The surface that this binder covers, on a phospholipase/carboxylesterase/thioesterase domain-containing protein from Wallemia, is built from loops and parts of helices. One region is rich in leucines and aromatic rings, another carries a pair of adjacent phenylalanines, and acidic and basic side chains lie among them.

Target sequence: MKIEELAQKRAISQRDFRQAKFEYIPSADGVDSNLIIYLHGLGDNISQFINLSKKLHLPQTASLVLEGPVPVPFFDEARMWYQSFDMLGNLIQNPDPRVALNLLNDLIQTLTSKFGWDHRNIHLFGFAQGGSVAVEYARSSNVRLGSVVNVLGPLLSYATGNSKSETPICIFTRPSRNVLDGSNFNKAFIEVKIFEGDKPGDEMPKDHGEWSGILKFWSDVLVSTPISDQSGQVYKIIG

Starting sequence of the 72-residue minibinder: FDFDDDDDDWFDKLFNSSRFRRLIKEKIKKVEKELEELERSGSGGDAEILIKIIKLLIRFFKSMLRKYKKMR

Modelled complex:
Amino acid sequence: MKIEELAQKRAISQRDFRQAKFEYIPSADGVDSNLIIYLHGLGDNISQFINLSKKLHLPQTASLVLEGPVPVPFFDEARMWYQSFDMLGNLIQNPDPRVALNLLNDLIQTLTSKFGWDHRNIHLFGFAQGGSVAVEYARSSNVRLGSVVNVLGPLLSYATGNSKSETPICIFTRPSRNVLDGSNFNKAFIEVKIFEGDKPGDEMPKDHGEWSGILKFWSDVLVSTPISDQSGQVYKIIG
Amino acid sequence: FDFDDDDDDWFDKLFNSSRFRRLIKEKIKKVEKELEELERSGSGGDAEILIKIIKLLIRFFKSMLRKYKKMR
């Protein structure tokens, strides 16, 4: 298992990072060239994205499914990244994502300083609130991440960057939840890819057609570690 | 990457975003039932205060439900 052992990072465990609940899932093929951190939506928990990450089977890609740090009032086990509603249930005009941004920063600092990850091999995937936080982190940080995929997350008005982020970003939008209305991602990012779902609702992509743009985007931004003089030969990895 | 026709049901089942909307609806129904019982059997000033608090909770949950799409 020579190449697989050399290319697989040490798995971060809950005792290595105690600030939030998460699940780390090494790449199924034993080569951890990329890491995708998953951020769920309002009212969710980590279980759905654990199942998604295993279903995707992305090559050479480990997953870290992160739980939102804020409990939703009156609902057991429902988590969020920031409070988007007030005590009357009305929308907060300028929600404050600082707790979530600080959590991400501390996590990524731990991954890069203690677990051998390069920022350019760390990617974010977020749904709704989680998408907004992922984008805001990439926009406001001074580092270039591998990429961000934002599913239905509007651009928050928290950070006012002086220059556009170099992190490639993919936006999934829907006519029924148009995150481009009132959000100008092109003013915040140099590379923006936008895909529109063809199904109604305000949910995650529902089928292969709706996933195709995200998968194409990932094929462009996820890296592969070449294996010796016979790249693409699967049986040569097993020693 | 390989999705097939069976994956459509899998994605609907996996990402049940209507689940949280359903939980909000169930919470409203439960609290409305508690309000009806308290209004029917309420006795005195403590009941009046509790009725006001419960009505505020109902307004809170109904506002969450109406604004769920943007709140997410």
């Amino acid at each position: 298992m020579k190449i697989e052992e050399l290319a697989q990072k040490r798995a971060i465990s809950q005792r290595d990072f105690r600030q939030a609940k998460f699940e780390y899932i090494p790449s199924a093929d034993g080569v951890d060239s990329n890491l995708i951190i998953y951020l769920h939506g309002l009212g969710d928990n980590i279980s759905q994205f654990i199942n998604l990450s295993k279903k995707l089977h992305l090559p050479q890609t480990a997953s870290l499914v992160l739980e939102g740090p804020v409990p939703v009032p009156f609902f057991d086990e429902a988590r969020m990244w920031y409070q988007s509603f007030d005590m009357l249930g009305n929308l907060i005009q300028n929600p404050d994502p600082r707790v979530a941004l600080n959590l991400l920063n501390d996590l990524i600092q731990t991954l890069t300083s203690k677990f051998g990850w390069d920022h350019r091999n760390i990617h974010l995937f977020g749904f709704a609130q989680g998408g907004s936080v992922a984008v805001e982190y990439a926009r406001s940080s001074n580092v270039r991440l591998g990429s961000v995929v934002n599913v239905l997350g509007p651009l928050l008005s928290y950070a006012t960057g002086n220059s556009k982020s170099e992190t490639p970003i993919c936006i999934f939008t829907r006519p029924s939840r148009n995150v481009l209305d009132g959000s100008n991602f092109n003013k915040a990012f140099i590379e923006v890819k936008i895909f529109e779902g063809d199904k109604p609702g305000d949910e995650m992509p529902k089928d292969h057609g709706e996933w195709s743009g995200i998968l194409k985007f990932w094929s462009d931004v996820l890296v592969s570690t070449p294996i010796s003089d016979q790249s693409g030969q699967v049986y040569k990895i097993i020693g | 990457f390989d999705f097939d026709d069976d994956d459509d049901d899998w994605f609907d089942k996996l990402f049940n975003s209507s689940r949280f909307r359903r939980l909000i609806k169930e919470k409203i129904k439960k609290v409305e039932k508690e309000l009806e019982e308290l209004e029917r059997s309420g006795s005195g000033g403590d009941a009046e205060i509790l009725i006001k608090i419960i009505k505020l909770l109902i307004r809170f949950f109904k506002s969450m439900l109406r604004k769920y799409k943007k709140m997410r």

The structures and the effects on binding are all computational predictions, and none has been measured experimentally.

The binder's opening loop and first helix lie against target Leu52, Lys55 and Trp211. Its second and third helices meet target Phe74 and Phe75, and the third continues along the target loop from Phe85 to Leu91. Every mutation is in the binder, and each mutant is compared with the template, meaning the best design so far.

The first mutant has isoleucine in place of Phe3, lysine in place of Ser18, leucine in place of Phe61 and asparagine in place of Ser63. It ranks about level with the start, which remains the template. Position 3, in the opening loop, loses target Leu56, His208 and Trp211, while position 61, in the third helix, keeps target Phe75 but loses Phe74. New contacts elsewhere, including a backbone hydrogen bond from binder Asn16 to target Gln48, may compensate.

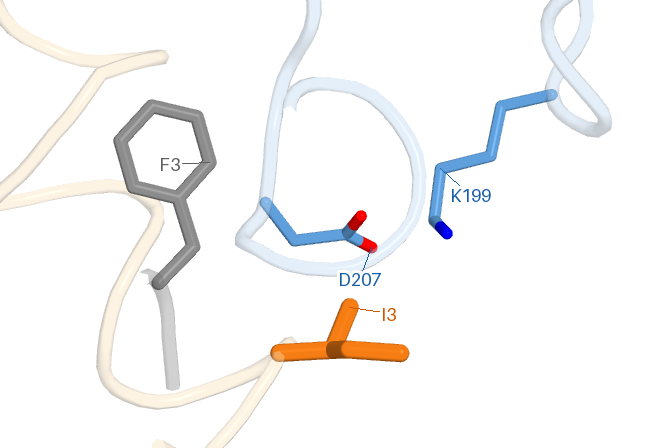
Isoleucine (orange) in place of Phe3 (gray), with target Lys199 and Asp207 in blue and the old binder laid onto the new pose. Throughout, dashed lines are the polar contacts of just the one model drawn; the text goes by what most predictions agree on, which may be fewer bonds.

With proline in place of Ser17 and glutamine in place of Lys67, the design ranks higher and becomes the template. The serine only grazed target Glu203, whereas proline rests against it and may stiffen the loop before the second helix. Gln67 gives up the lysine's hydrogen bond to target Asn90 but lies against Asn90 and Leu91. Binder Arg19 also gains a salt bridge to target Asp44. Either mutation could be responsible.

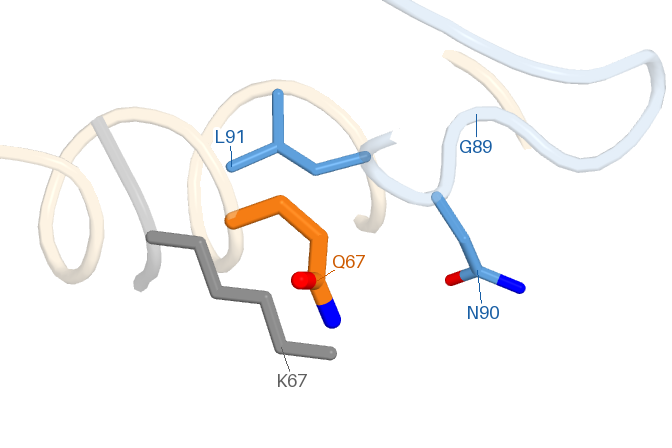
Glutamine in place of Lys67, beside target Gly89, Asn90 and Leu91.

Alanine in place of Ser63, together with valine in place of Arg72, is predicted to be tolerated, and the template stays. Alanine still touches target Gly89 but has no hydroxyl to make the serine's hydrogen bonds to that loop. At the binder's tail, valine exchanges target Asp202 for Phe127 and a backbone hydrogen bond to Arg177, possibly offsetting the loss.

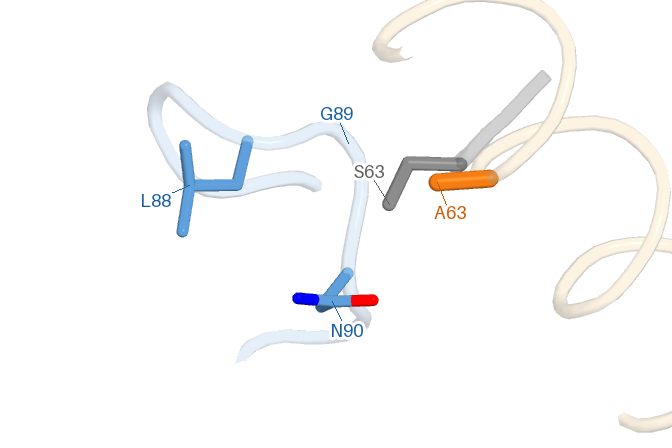
Alanine in place of Ser63, with target Leu88, Gly89 and Asn90.

Next come tyrosine in place of Phe15 and aspartate in place of Asn16. Predicted binding is stronger, and both are kept. In the loop after the first helix, the new ring retains target Gln48, Phe49 and Met204, trades Leu52 for Phe127, and adds a hydrogen bond to Asp44. Position 16 keeps its backbone bond to target Gln48. The contacts suggest that tyrosine suits this partly polar site, though its effect is not isolated.

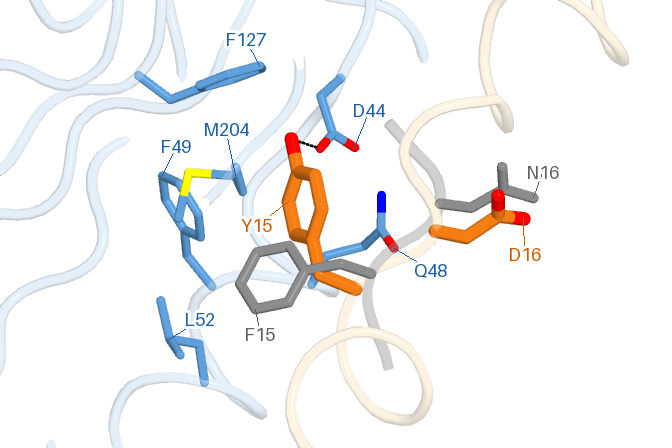
Tyrosine in place of Phe15 and aspartate in place of Asn16, with target Asp44, Gln48, Phe49, Phe127 and Met204.

Glycine in place of Asp2 and isoleucine in place of Phe3 leave the ranking essentially unchanged, so neither is adopted. The aspartate had little contact to lose. Isoleucine keeps target Leu215 and reaches Leu58 instead of Leu56 and His208, while binder Phe1 lets go of target Leu58 and Leu215. One hydrophobic side chain seems to stand in for another.

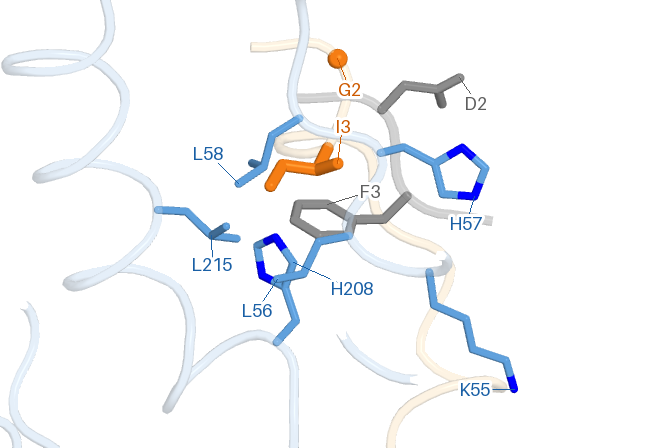
Isoleucine in place of Phe3 and glycine in place of Asp2, near target His57, Leu58 and Leu215.

Another mutant combines isoleucine in place of Lys27, glutamine in place of Ser63, tryptophan in place of Gln67 and histidine in place of Met71. It ranks far lower and is discarded. No reliable bound arrangement emerges, so only the old contacts can be read. Binder Lys27 and Ser63 made hydrogen bonds to target backbone, Gln67 lay against target Asn90 and Leu91, and Met71 against Leu42 and Leu91. Lost bonds, added bulk and a polar ring among leucines are all plausible causes.

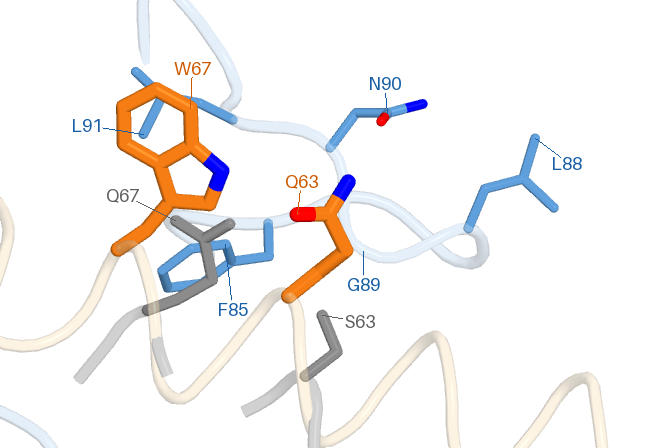
Tryptophan in place of Gln67 and glutamine in place of Ser63, with target Phe85 and Leu88 to Leu91.

Pairing isoleucine in place of Phe3 with glutamate in place of Asp8 makes no appreciable difference to predicted binding, and the template stands. Here isoleucine reproduces the ring's contacts with target Leu56, His208 and Leu215, suggesting that aromatic character is unnecessary. Position 8 loses target Asp207, which binder Phe11 picks up.

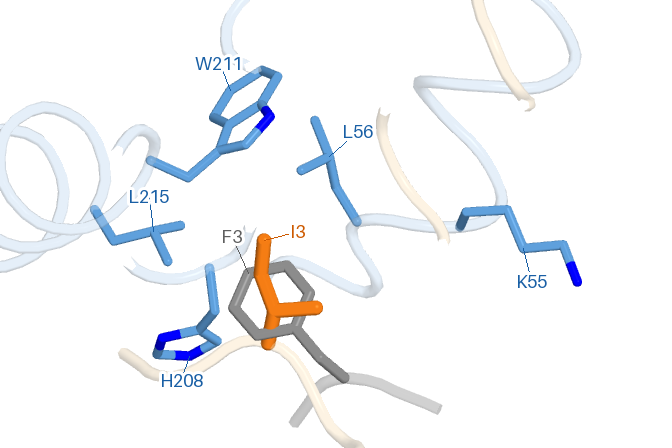
Isoleucine in place of Phe3, among target Leu56, His208, Trp211 and Leu215.

A mutant with glycine in place of Asp2 and asparagine in place of Asp12 ranks alongside the template and does not replace it. Glycine only skims the target. Position 12, in the first helix, loses its charge and its contact with target Lys206. That contact may be minor, or a new salt bridge from binder Arg72 to target Asp202 may balance it.

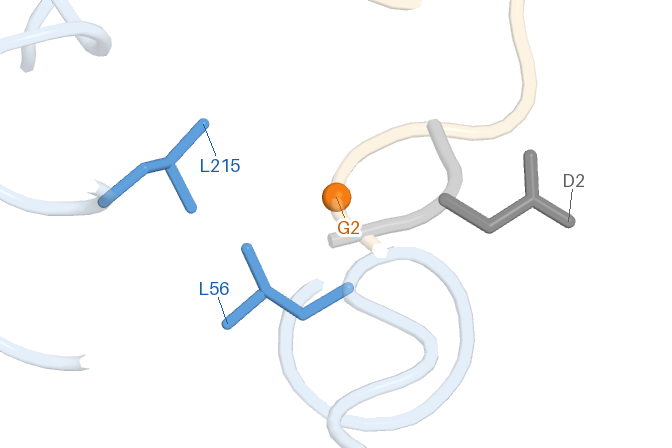
Glycine in place of Asp2, with target Leu56 and Leu215 and the old binder superimposed on the new pose.

Tyrosine in place of Asp8 with valine in place of Phe61 is predicted to be damaging, and both are dropped. The tyrosine adds a hydrogen bond to target His208. Valine, however, scarcely reaches target Phe75, where the ring had engaged both Phe74 and Phe75, and binder Phe1 loses target Leu215. Poorer coverage of the phenylalanine pair is a likely cost.

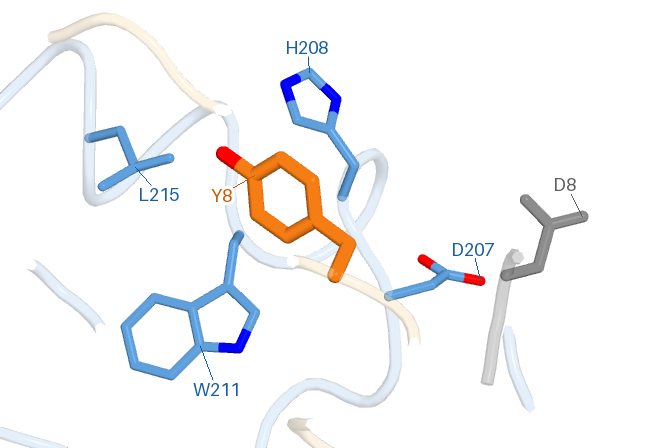
Tyrosine in place of Asp8, near target Asp207, His208 and Trp211, with the old binder superimposed.

Now take alanine in place of Phe1, glutamate in place of Asp2, asparagine in place of Asp9 and histidine in place of Asp12. The ranking holds steady, and the template is retained. Alanine forfeits target Leu58, Pro59 and Leu215, positions 2 and 9 lose only glancing contacts, and histidine stays against target Lys206. The binder's tip appears to contribute less than its contacts suggest.

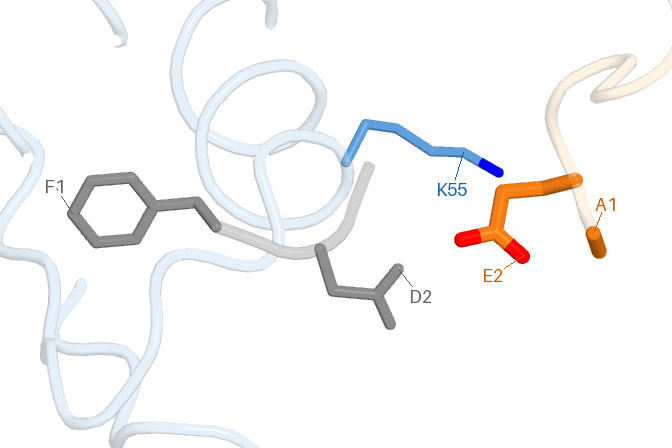
Alanine in place of Phe1 and glutamate in place of Asp2, with target Lys55 and the old binder superimposed.

With asparagine in place of Tyr15 and isoleucine in place of Leu57, the design is predicted to bind far more weakly and is set aside. Position 57, in the third helix, touches target Phe74 either way. Asn15 keeps target Phe49 and makes a backbone hydrogen bond to Gln48, but loses Phe127, Met204 and the bond to Asp44. A small amide probably cannot fill the space the ring occupied.

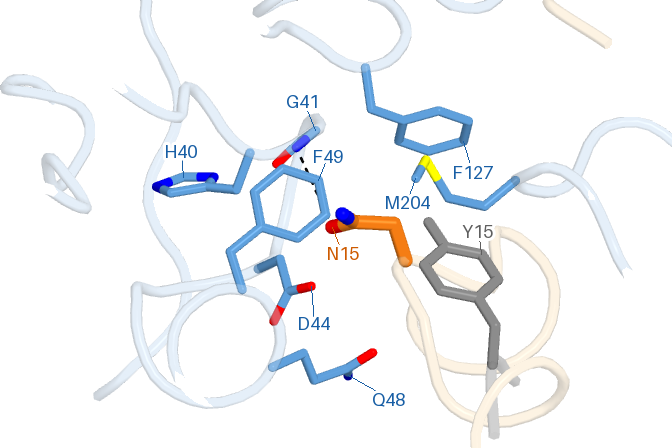
Asparagine in place of Tyr15, with target Asp44, Gln48, Phe49, Phe127 and Met204 and the old binder superimposed.

The next mutant carries glycine in place of Asp2, valine in place of Leu14, aspartate in place of Ser18 and asparagine in place of Ser63. It ranks better, and all four enter the template. In the first helix, valine adds target Asn51 to the existing Lys55 contact. Asn63 keeps the hydrogen bond to the backbone of target Leu88 and touches Gly89 and Asn90 without bonding to them. Positions 2 and 18 make no lasting contact, and binder Tyr15 loses its bond to target Asp44. No single cause stands out.

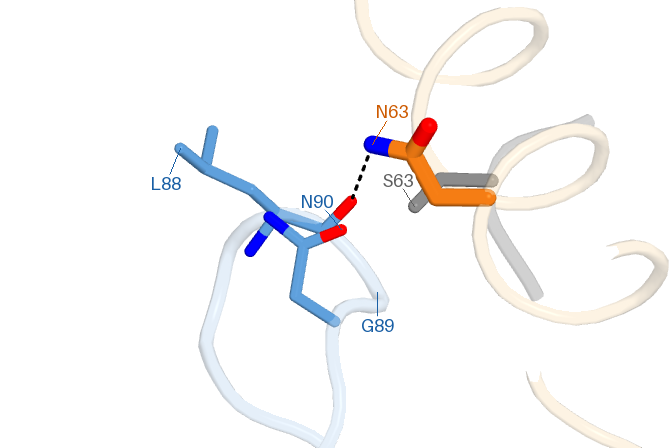
Asparagine in place of Ser63, beside target Leu88, Gly89 and Asn90.

Leucine in place of Phe20 and lysine in place of Tyr68 give weaker predicted binding and are not kept. From the second helix, Phe20 spanned target Gly43, Val72, Phe75 and Ala78, of which leucine reaches only Gly43. In the third helix, lysine loses the tyrosine's contact with target Leu42 and merely brushes Asp202. Both mutations remove a ring from nonpolar surface, so either may be costly.

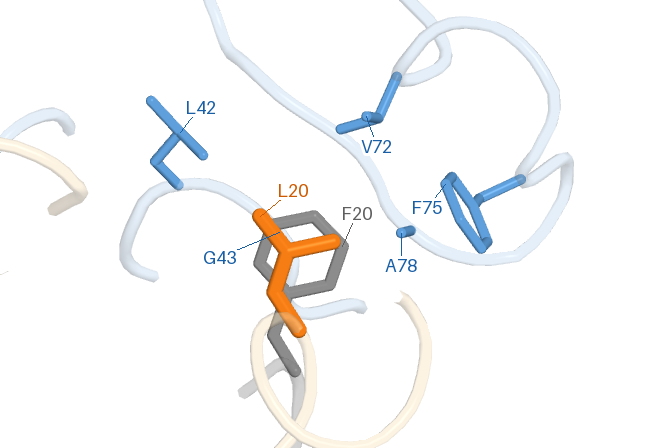
Leucine in place of Phe20, with target Leu42, Gly43, Val72, Phe75 and Ala78.

Leucine in place of Phe61 plus glutamate in place of Lys69 is predicted to be tolerated, leaving the template as it is. Leucine loses target Phe74 but holds Phe75, which the shorter valine hardly reached. Position 69 had only a marginal contact with target Asp202, perhaps explaining why its charge can be reversed.

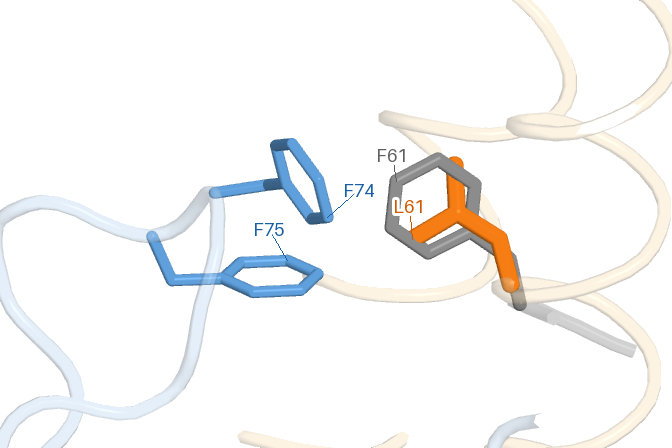
Leucine in place of Phe61, beside target Phe74 and Phe75.

Isoleucine in place of Phe3, serine in place of Asp7 and tyrosine in place of Phe60 are together predicted to be advantageous, and all are carried forward. Phe3 had no stable contact in the outgoing template, whereas isoleucine settles against target His208, Trp211 and Leu215. Ser7 makes a backbone hydrogen bond to target His208, and binder Phe1 gains target Leu58, Pro59 and Trp218. Tyr60 keeps the same target partners, Phe74 and Met87 to Gly89. A better seated opening loop may explain the gain, although earlier mutants containing Ile3 brought none.

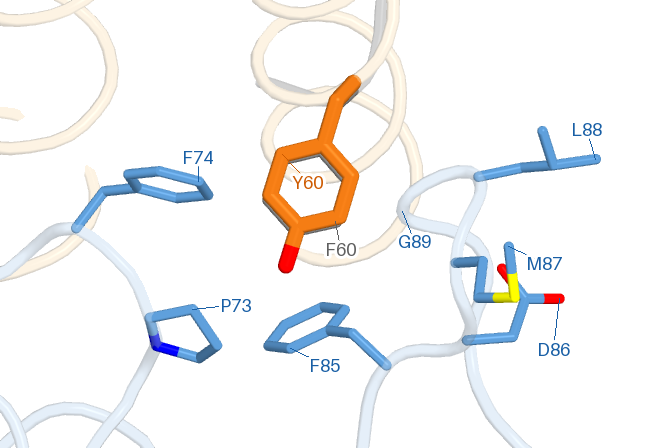
Tyrosine in place of Phe60, with target Pro73, Phe74 and Phe85 to Gly89.

A mutant with glutamate in place of Arg21 and alanine in place of Glu36 ranks higher and becomes the template. Both positions are in the second helix, and neither has a persistent target contact before or after. Binder Phe20 newly reaches target Phe85, but the contacts do not otherwise explain the result.

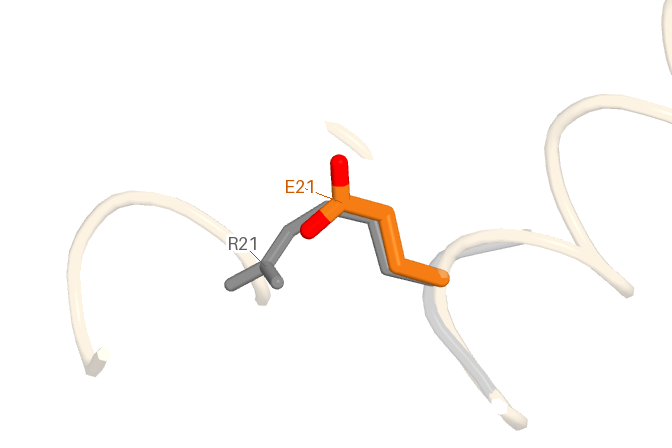
Glutamate in place of Arg21, with no target residue close enough to be drawn.

Glutamate in place of Asp8 with leucine in place of Phe61 ranks much the same as the template, which stays. Glu8 only grazes target Asp207. Leucine again keeps target Phe75 and loses Phe74, while binder Met64 shifts from target Phe75 to Val72. A sufficiently long aliphatic side chain seems adequate at position 61.

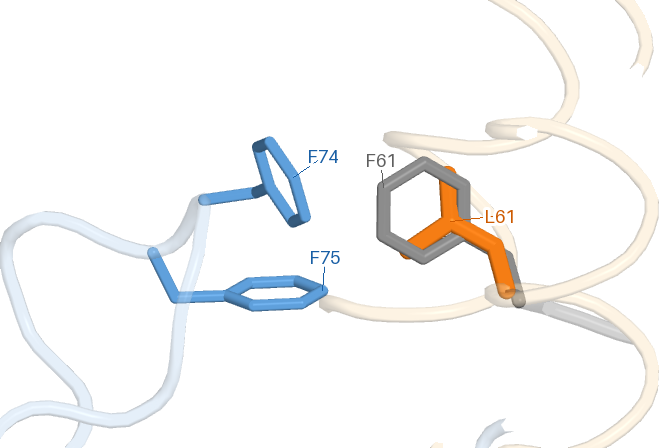
Leucine in place of Phe61, shown with target Phe74 and Phe75.

Aspartate in place of Gly2 and phenylalanine in place of Tyr15 restore two starting residues. The mutant ranks lower and is rejected. Position 2 loses a backbone-to-backbone hydrogen bond with target His57, which glycine's flexibility may have allowed. Either ring at position 15 touches target Gln48, Phe49 and Met204, and the template's tyrosine has no bond to Asp44 to lose. The contacts therefore point to position 2, though earlier mutants with Gly2 did not always rank higher and a role for the hydroxyl remains possible.

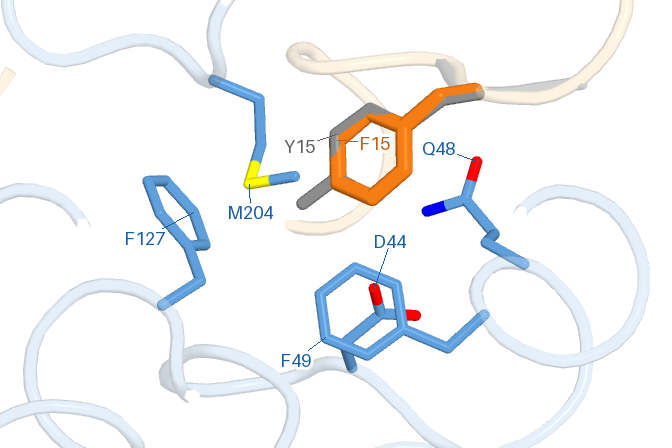
Phenylalanine in place of Tyr15, among target Asp44, Gln48, Phe49, Phe127 and Met204.

The best design overall is the template that acquired Glu21 and Ala36. It also carries Gly2, Ile3, Ser7, Val14, Tyr15, Asp16, Pro17, Asp18, Tyr60, Asn63 and Gln67. It ranks far higher than the start, and its interface is modeled with confidence.

Final sequence: FGIDDDSDDWFDKVYDPDRFERLIKEKIKKVEKELAELERSGSGGDAEILIKIIKLLIRYFKNMLRQYKKMR

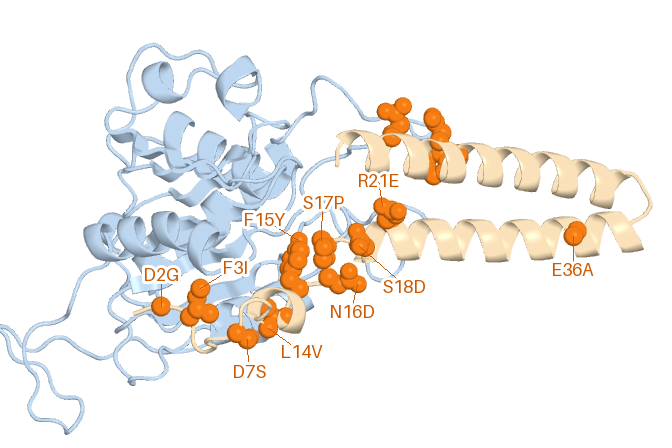
The final complex, with the target pale blue, the binder pale orange and side chains that differ from the start as orange spheres.

Against this target, the predictions favor large side chains on the central hydrophobic patches. Binder position 15 does best with an aromatic ring, tyrosine in the highest-ranked designs, against target Gln48, Phe49 and Met204. Rings are also favored at binder positions 20 and 68, facing target Val72 and Phe75 and target Leu42 respectively, although these two were only changed together. The target's phenylalanine pair is further covered by binder Leu23, Ile24, Leu57, an aromatic residue at 60, and phenylalanine or leucine at 61.

Toward the edges, the predictions favor glycine at binder position 2 and a hydrophobic residue at 3, in a loop that makes backbone hydrogen bonds to target Lys55 and His57, with binder Trp10, Phe11 and Val14 covering target Leu52. Modest polar side chains at binder positions 63 and 67 suit the target loop around Gly89 and Asn90, while positions 1, 9, 12 and 69 appear permissive. The changes to avoid, each seen only alongside other mutations, are a small polar residue at 15, valine at 61, removal of the rings at 20 and 68, and added bulk at 63 and 67 combined with the loss of Lys27 and Met71.